Target, subunit IIA of a PTS lactose/cellobiose transporter from Gemella: MIKITSMRLIAYAGEAKSKYITAINKAKESQYEEAEKLCLEGDSSFSLAHKVHQKLLTRTANGEELDMDLLLIHAEDQLMSTELFRTLSREFIDLYKRI

Starting design, a 90-residue minibinder: MSKEEKIKAKKKEARKIADKIIDRLQRWVDTDGDLNKKLAAAPAKKNPDNKEIKELIIKLLKISKKERKEIFKLLKKLIKVVAKIDKLEA

A model of the two together, with the target as the first chain:
């Protein structure tokens, strides 16, 4: 069901974002090794979100109808904002090391 | 003010801006989490005109747009301060 799959994507994206922001907070506390570990955990969750996203794309390419266009738009937005969090986590960990 | 003192002051300025960005990211994640939980708990309906689900999604999209705008404003400020640090350290 497309709604369940979209909600799984959103959940994995949320897990990744939470890990990325926690990583930045560890770097702020000078705990850089833990920050790197959390970024990697975020990457694992983000990878799962991407796998779910690929399933959604395959289903729509195979002619499956979407129950809600807004839910898919929201899931895409969540995936994109997670990429922003991932990029910022890497940059901000490096930044806190030097400021 | 010495070069070293200028660098230290600019690093303090950069840290303040970075802290603001992180605080906004944290609040954004928390707000998204709360609203996504409500979205997951909302009654599933076939009809795409489900008002509660639609309103939750629209709210989430509006927050995303607002937070991206605010974070980009702060990032522009941060980039300028970091560039000044780099110039001073060169």
């Amino acid at each position: 069901m497309i709604k369940i799959t979209s909600m799984r994507l959103i959940a994995y994206a949320g897990e990744a974002k939470s890990k990325y922001i926690t990583a930045i907070n560890k770097a702020k506390e000078s705990q850089y090794e833990e920050a790197e570990k959390l970024c990697l955990e975020g990457d694992s969750s983000f990878s799962l979100a991407h796998k779910v996203h690929q399933k959604l794309l395959t289903r729509t390419a195979n002619g499956e109808e979407l129950d809600m266009d807004l839910l898919l738009i929201h899931a895409e937005d969540q995936l994109m904002s997670t990429e922003l969090f991932r990029t910022l986590s890497r940059e901000f960990i490096d930044l806190y090391k030097r400021i | 003010m010495s070069k070293e003192e200028k660098i230290k002051a600019k690093k303090k300025e950069a840290r303040k801006i970075a802290d603001k960005i992180i605080d906004r990211l944290q609040r954004w994640v928390d707000t998204d989490g709360d609203l996504n939980k409500k979205l997951a708990a909302a009654p599933a309906k076939k009809n795409p005109d489900n008002k509660e689900i639609k309103e939750l999604i629209i709210k989430l999209l509006k927050i995303s747009k607002k937070e991206r705008k605010e974070i980009f404003k702060l990032l522009k400020k941060l980039i300028k301060v970091v560039a000044k640090i780099d110039k001073l350290e060169a």

The site is mostly helical. It includes a nonpolar stretch (target Ile21, Ile24, Phe85, Leu88, Phe92 and Tyr96), a polar patch (His74, Asp77 and Gln78), and a group around Met7, Leu70 and Leu71. The binder lays two helices across it, joined by a loop. Every structure and binding effect here comes from computation, not measurement. Each candidate is compared with the parent, the best design up to that point.

The first candidate is P43M, in the binder's loop, where Pro43 only grazes target Lys3. It scores below the parent. Met43 reaches target Lys3, Met7 and Leu71, and binder Gln26 gains a hydrogen bond to target Asn25. The added contacts do not explain the drop, but losing proline's rigidity may cost the loop more than they return.

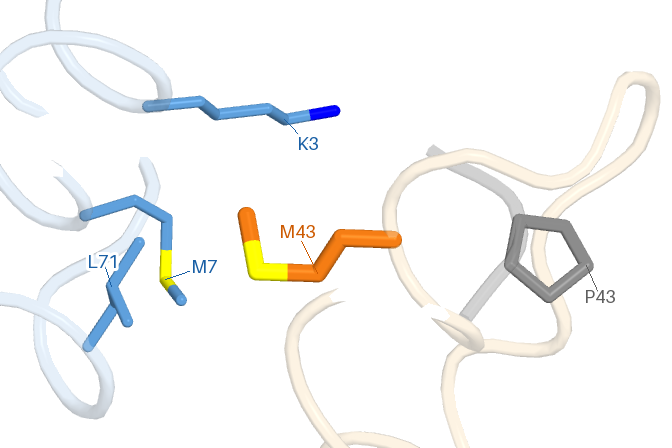
P43M beside target Lys3, Met7 and Leu71, with the old side chain in gray, the new one in orange and target residues in blue. The close-ups each come from a single predicted structure, whose polar contacts are dashed; the text counts only contacts that most of the models share.

I57F changes a residue of the second helix that rests against target Leu70, Leu71 and His74. Predicted affinity holds steady. Phe57 meets the same partners, so the ring seems to fit without adding anything useful.

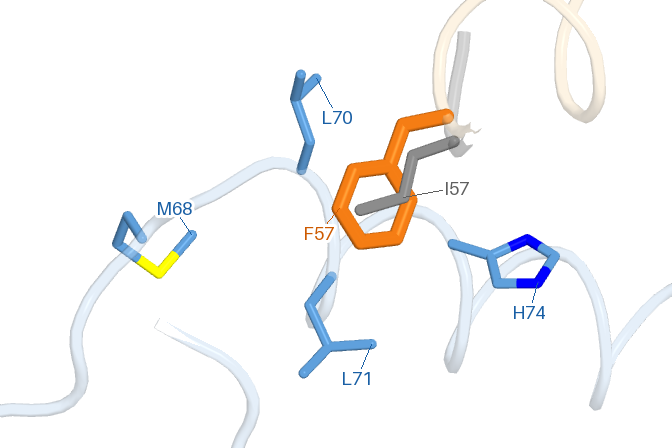
I57F with target Met68, Leu70, Leu71 and His74.

In the first helix, Lys11 hydrogen-bonds to the backbone of target Arg98 and lies against Ile99. The swap K11R scores about level with the parent. Arginine, another long, positive hydrogen-bond donor, preserves both interactions.

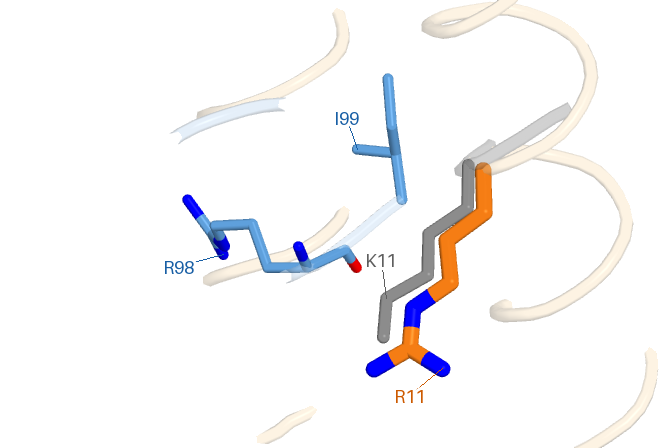
K11R with target Arg98 and Ile99.

I71V shortens a second-helix side chain that just brushes target Leu88. The score hardly moves. Val71 is equally peripheral, which suggests that the missing methyl group contributes little to the interface.

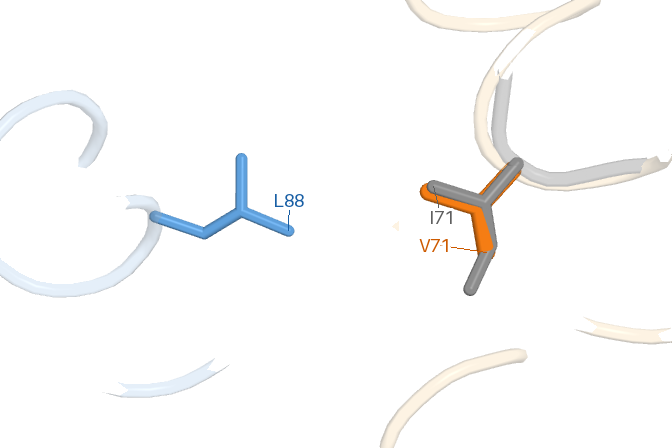
I71V near target Leu88.

Loop residue Lys46 has no lasting contact with the target, and K46T makes it threonine. No real change in affinity is expected. Thr46 also stays clear. Elsewhere, binder Gln26 bonds to target Asn25 and binder Leu39 touches target Leu71, with no evident benefit.

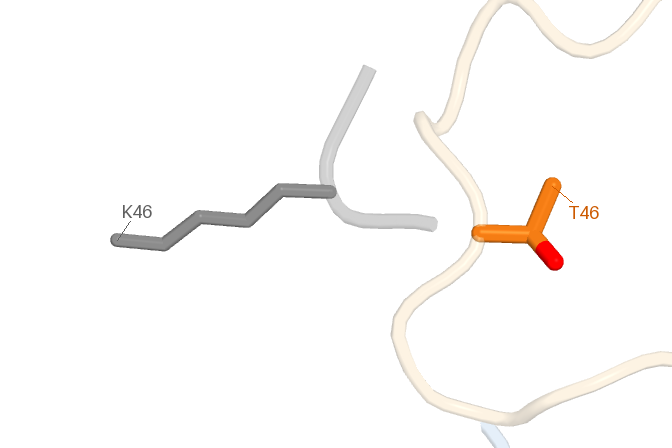
K46T, with the old binder laid onto the new pose and no target residue near enough to draw.

V29I enlarges a first-helix residue that sits against target Lys17 and Phe85. This swap is expected to reduce affinity. Ile29 keeps those neighbors and adds target Ile21. The extra methyl group may crowd a spot that valine already fills.

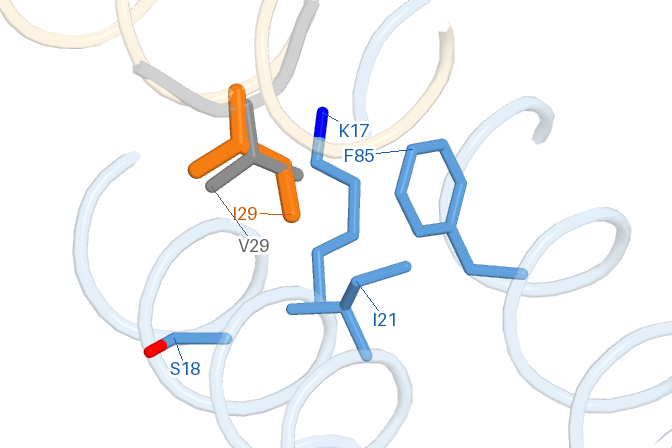
V29I among target Lys17, Ser18, Ile21 and Phe85.

Ala18, also in the first helix, nestles against the rings of target Phe92 and Tyr96. With A18G, the candidate scores below the parent. Gly18 scarcely reaches either ring, binder Ala14 loses target Ile99, and binder Leu75 loses target Phe92. Removing the methyl group probably leaves a gap, and glycine's flexibility may loosen the helix and the packing around it.

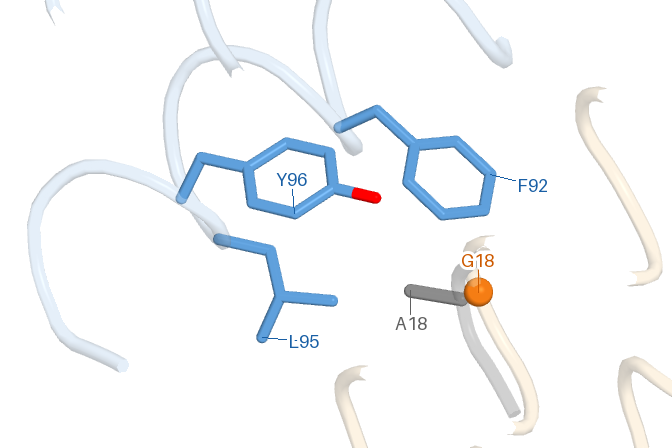
A18G with target Phe92, Leu95 and Tyr96.

One helical turn along, Ile22 contacts target Ile24, Phe92 and Tyr96. I22T is expected to enhance affinity, and it becomes the parent. Thr22 keeps target Ile24, gives up Phe92 and hydrogen-bonds to Tyr96, which also gains a bond to the backbone of binder Ala18. The salt bridge with target Lys28 passes from binder Asp19, which still touches the lysine, to binder Asp23. Threonine likely suits this border of the nonpolar stretch because it offers a methyl group for packing and a hydroxyl for the tyrosine.

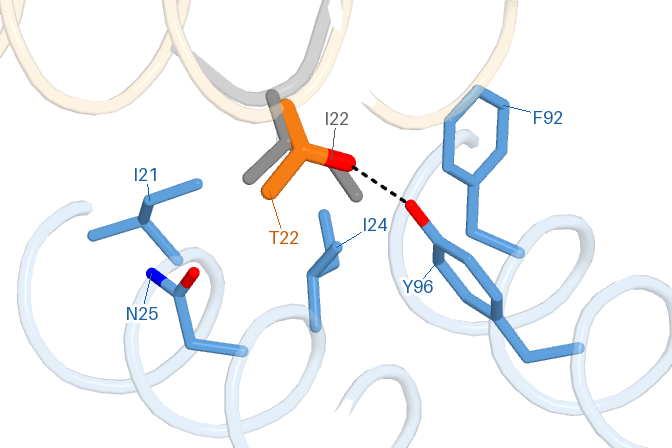
I22T with target Ile21, Ile24, Asn25, Phe92 and Tyr96.

P43M now goes onto the parent carrying Thr22, where loop residue Pro43 still makes only glancing contact with target Lys3. The candidate scores below that parent. Methionine again reaches target Lys3, Met7 and Leu71, and this time binder Leu39 loses its contact with target Met7. The same result in both backgrounds supports the idea that proline helps shape the loop.

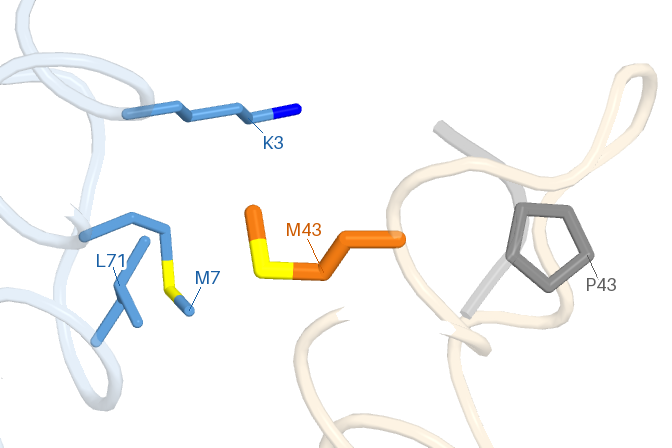
P43M in the Thr22 background, with target Lys3, Met7 and Leu71.

K54D reverses the charge of a second-helix residue that leans on target Leu70. It scores above the parent and is carried forward along with I22T. Asp54 touches the same leucine and forms no new bond, so the contacts leave the gain unexplained. A negative charge may be favorable near the start of this helix, in a binder rich in lysine.

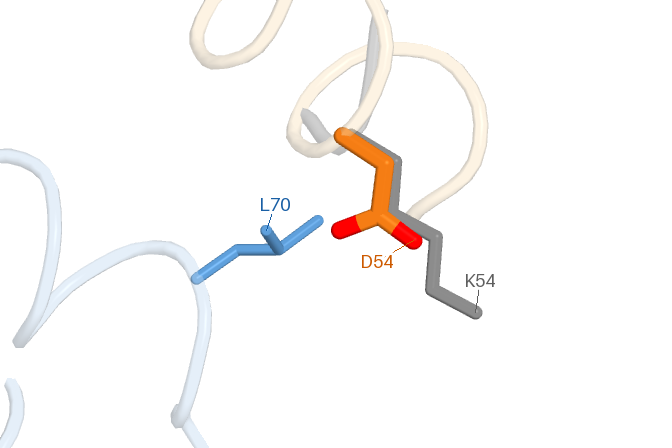
K54D beside target Leu70.

At the far end of the second helix, Glu89 forms a salt bridge with target Arg98. E89Y leaves predicted affinity about where it was. Tyr89 finds no steady partner, and binder Lys11 stops packing against target Arg98. The bridge may be dispensable because it is exposed and binder Asp86 also pairs with that arginine.

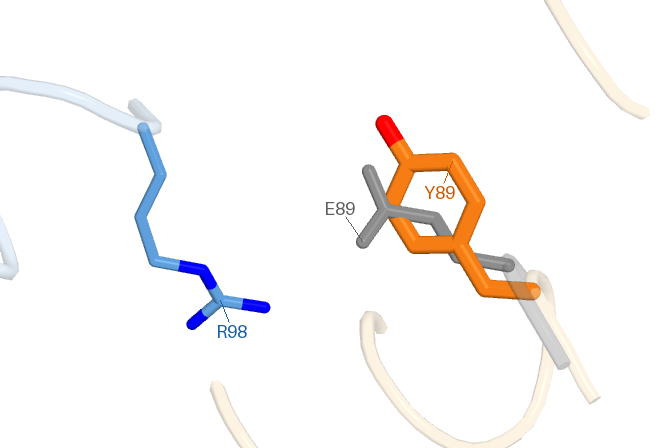
E89Y near target Arg98.

K11E puts an acid in place of the lysine, which in this parent bonds to the backbone of target Arg98 and lies against both Arg98 and Ile99. The result is essentially a tie. Glu11 retains only the contact with target Ile99. With lysine, arginine and glutamate all tolerated, neither the charge nor the backbone bond appears important.

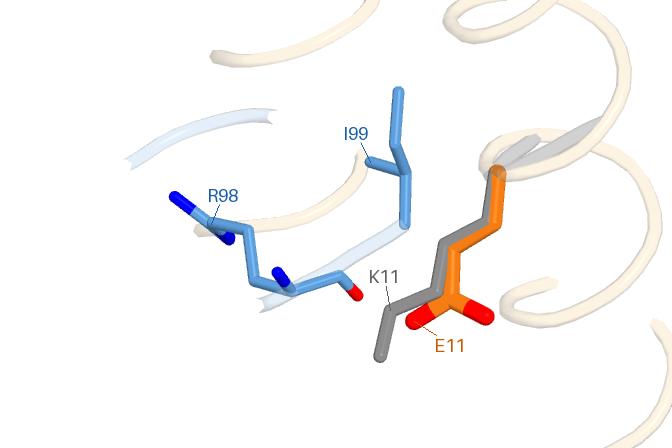
K11E with target Arg98 and Ile99.

Leu61, in the second helix, covers target Ile73 and Asp77. Swapping it in L61N gives a score comparable to the parent's. Asn61 makes no consistent contact, while the backbone of binder Ala42 gains a hydrogen bond to target Lys3. Either the leucine contributes little or the new bond offsets its loss.

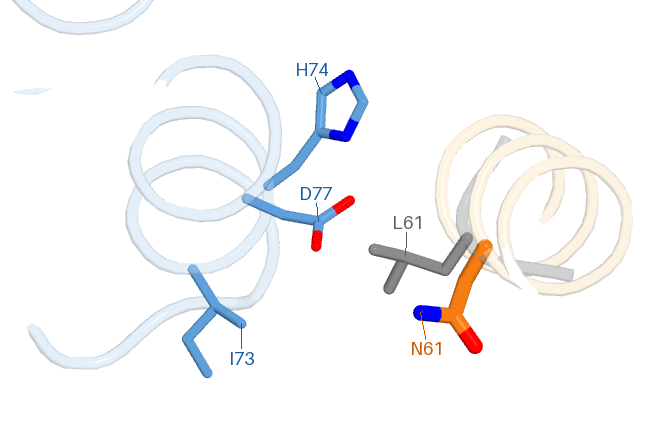
L61N with target Ile73, His74 and Asp77.

I57L returns to the isoleucine set against target Leu70, Leu71 and His74. Affinity is expected to stay much the same. Leu57 keeps these contacts, as phenylalanine did, so this patch seems to accept nonpolar side chains of varied shape.

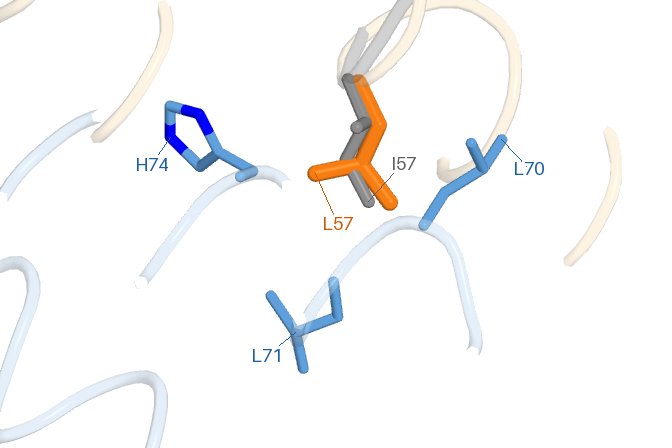
I57L with target Leu70, Leu71 and His74.

R68G removes a second-helix side chain that forms a salt bridge with target Asp77, bonds to its backbone and touches Ser81. The candidate scores on a par with the parent. Gly68 loses all of these interactions. Their net value may be small, since charged groups give up favorable contact with water in order to pair, and binder Ser64 also bonds to target Asp77 in the parent.

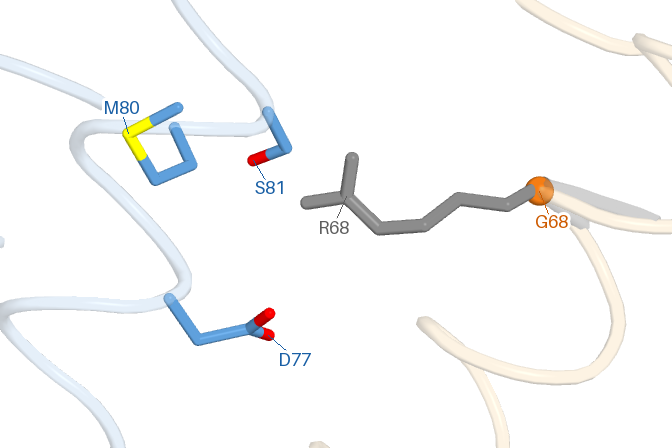
R68G with target Asp77, Met80 and Ser81.

D54Y places an aromatic ring where binder Asp54 touches target Leu70. A reduction in affinity is predicted. Tyr54 still contacts the leucine, so the contacts alone give no reason. Aspartate has now outscored both lysine and tyrosine, which suggests that short length or negative charge matters more here than nonpolar surface.

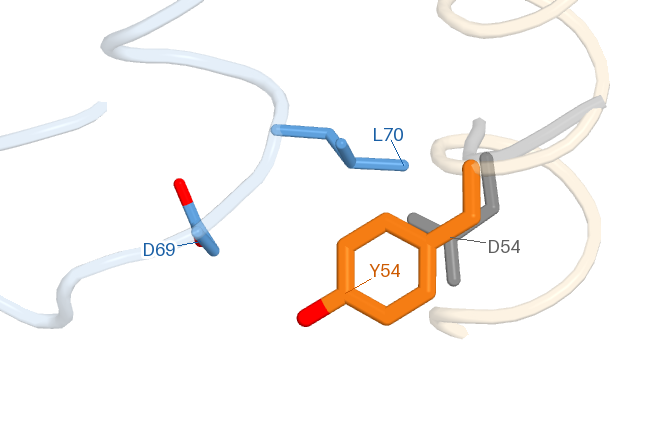
D54Y beside target Asp69 and Leu70.

In the first helix, Asp23 holds the salt bridge to target Lys28. D23Y makes no clear difference to the score. Tyr23 has no stable contact, and binder Val29 picks up target Ser18. The bridge is therefore unlikely to be the main source of the gain from I22T.

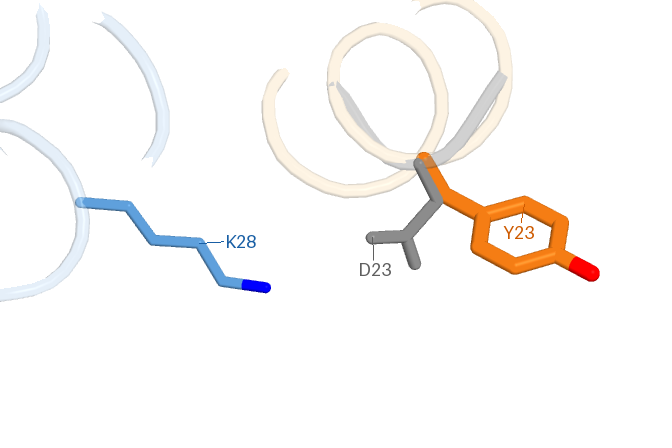
D23Y near target Lys28.

The best design is I22T+K54D. It scores far above the starting design, and its interface is predicted with confidence.

Final sequence: MSKEEKIKAKKKEARKIADKITDRLQRWVDTDGDLNKKLAAAPAKKNPDNKEIDELIIKLLKISKKERKEIFKLLKKLIKVVAKIDKLEA

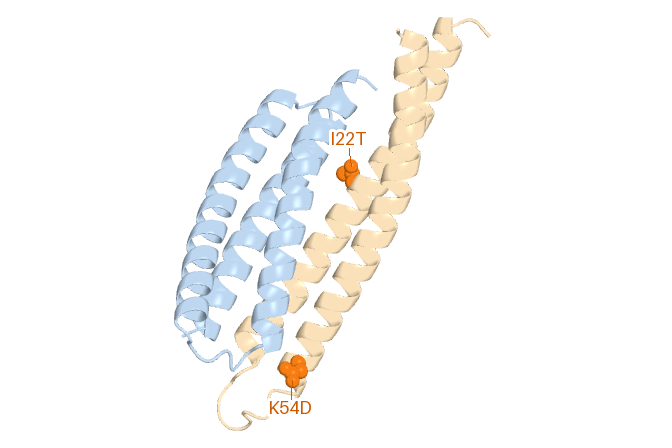
The final complex, with the target in pale blue, the binder in pale orange and the side chains changed from the start as orange spheres.

For this target, the predictions favor close nonpolar packing along the first helix, with a polar partner for target Tyr96. Binder position 18 does better with alanine than glycine against the aromatic rings, position 22 with threonine's methyl and hydroxyl, and position 29 with valine than the bulkier isoleucine. Binder Ile21, Leu25, Trp28, Leu75 and Leu78 complete the modelled packing around target Phe85, Leu88 and Phe92, while binder Asp32 and Asn36 bond to target Gln78. None of these supporting positions is tested by a swap.

In the rest of the binder, the predictions favor proline at 43 and a short acidic residue at 54, and they accept isoleucine, leucine or phenylalanine at 57. The charged contacts of binder residues 11, 23, 68 and 89 can each be lost singly at little predicted cost. The choices to avoid are glycine at 18, extra bulk at 29, methionine at 43 and tyrosine at 54, and a side chain that touches more of the target should not be assumed to improve predicted affinity.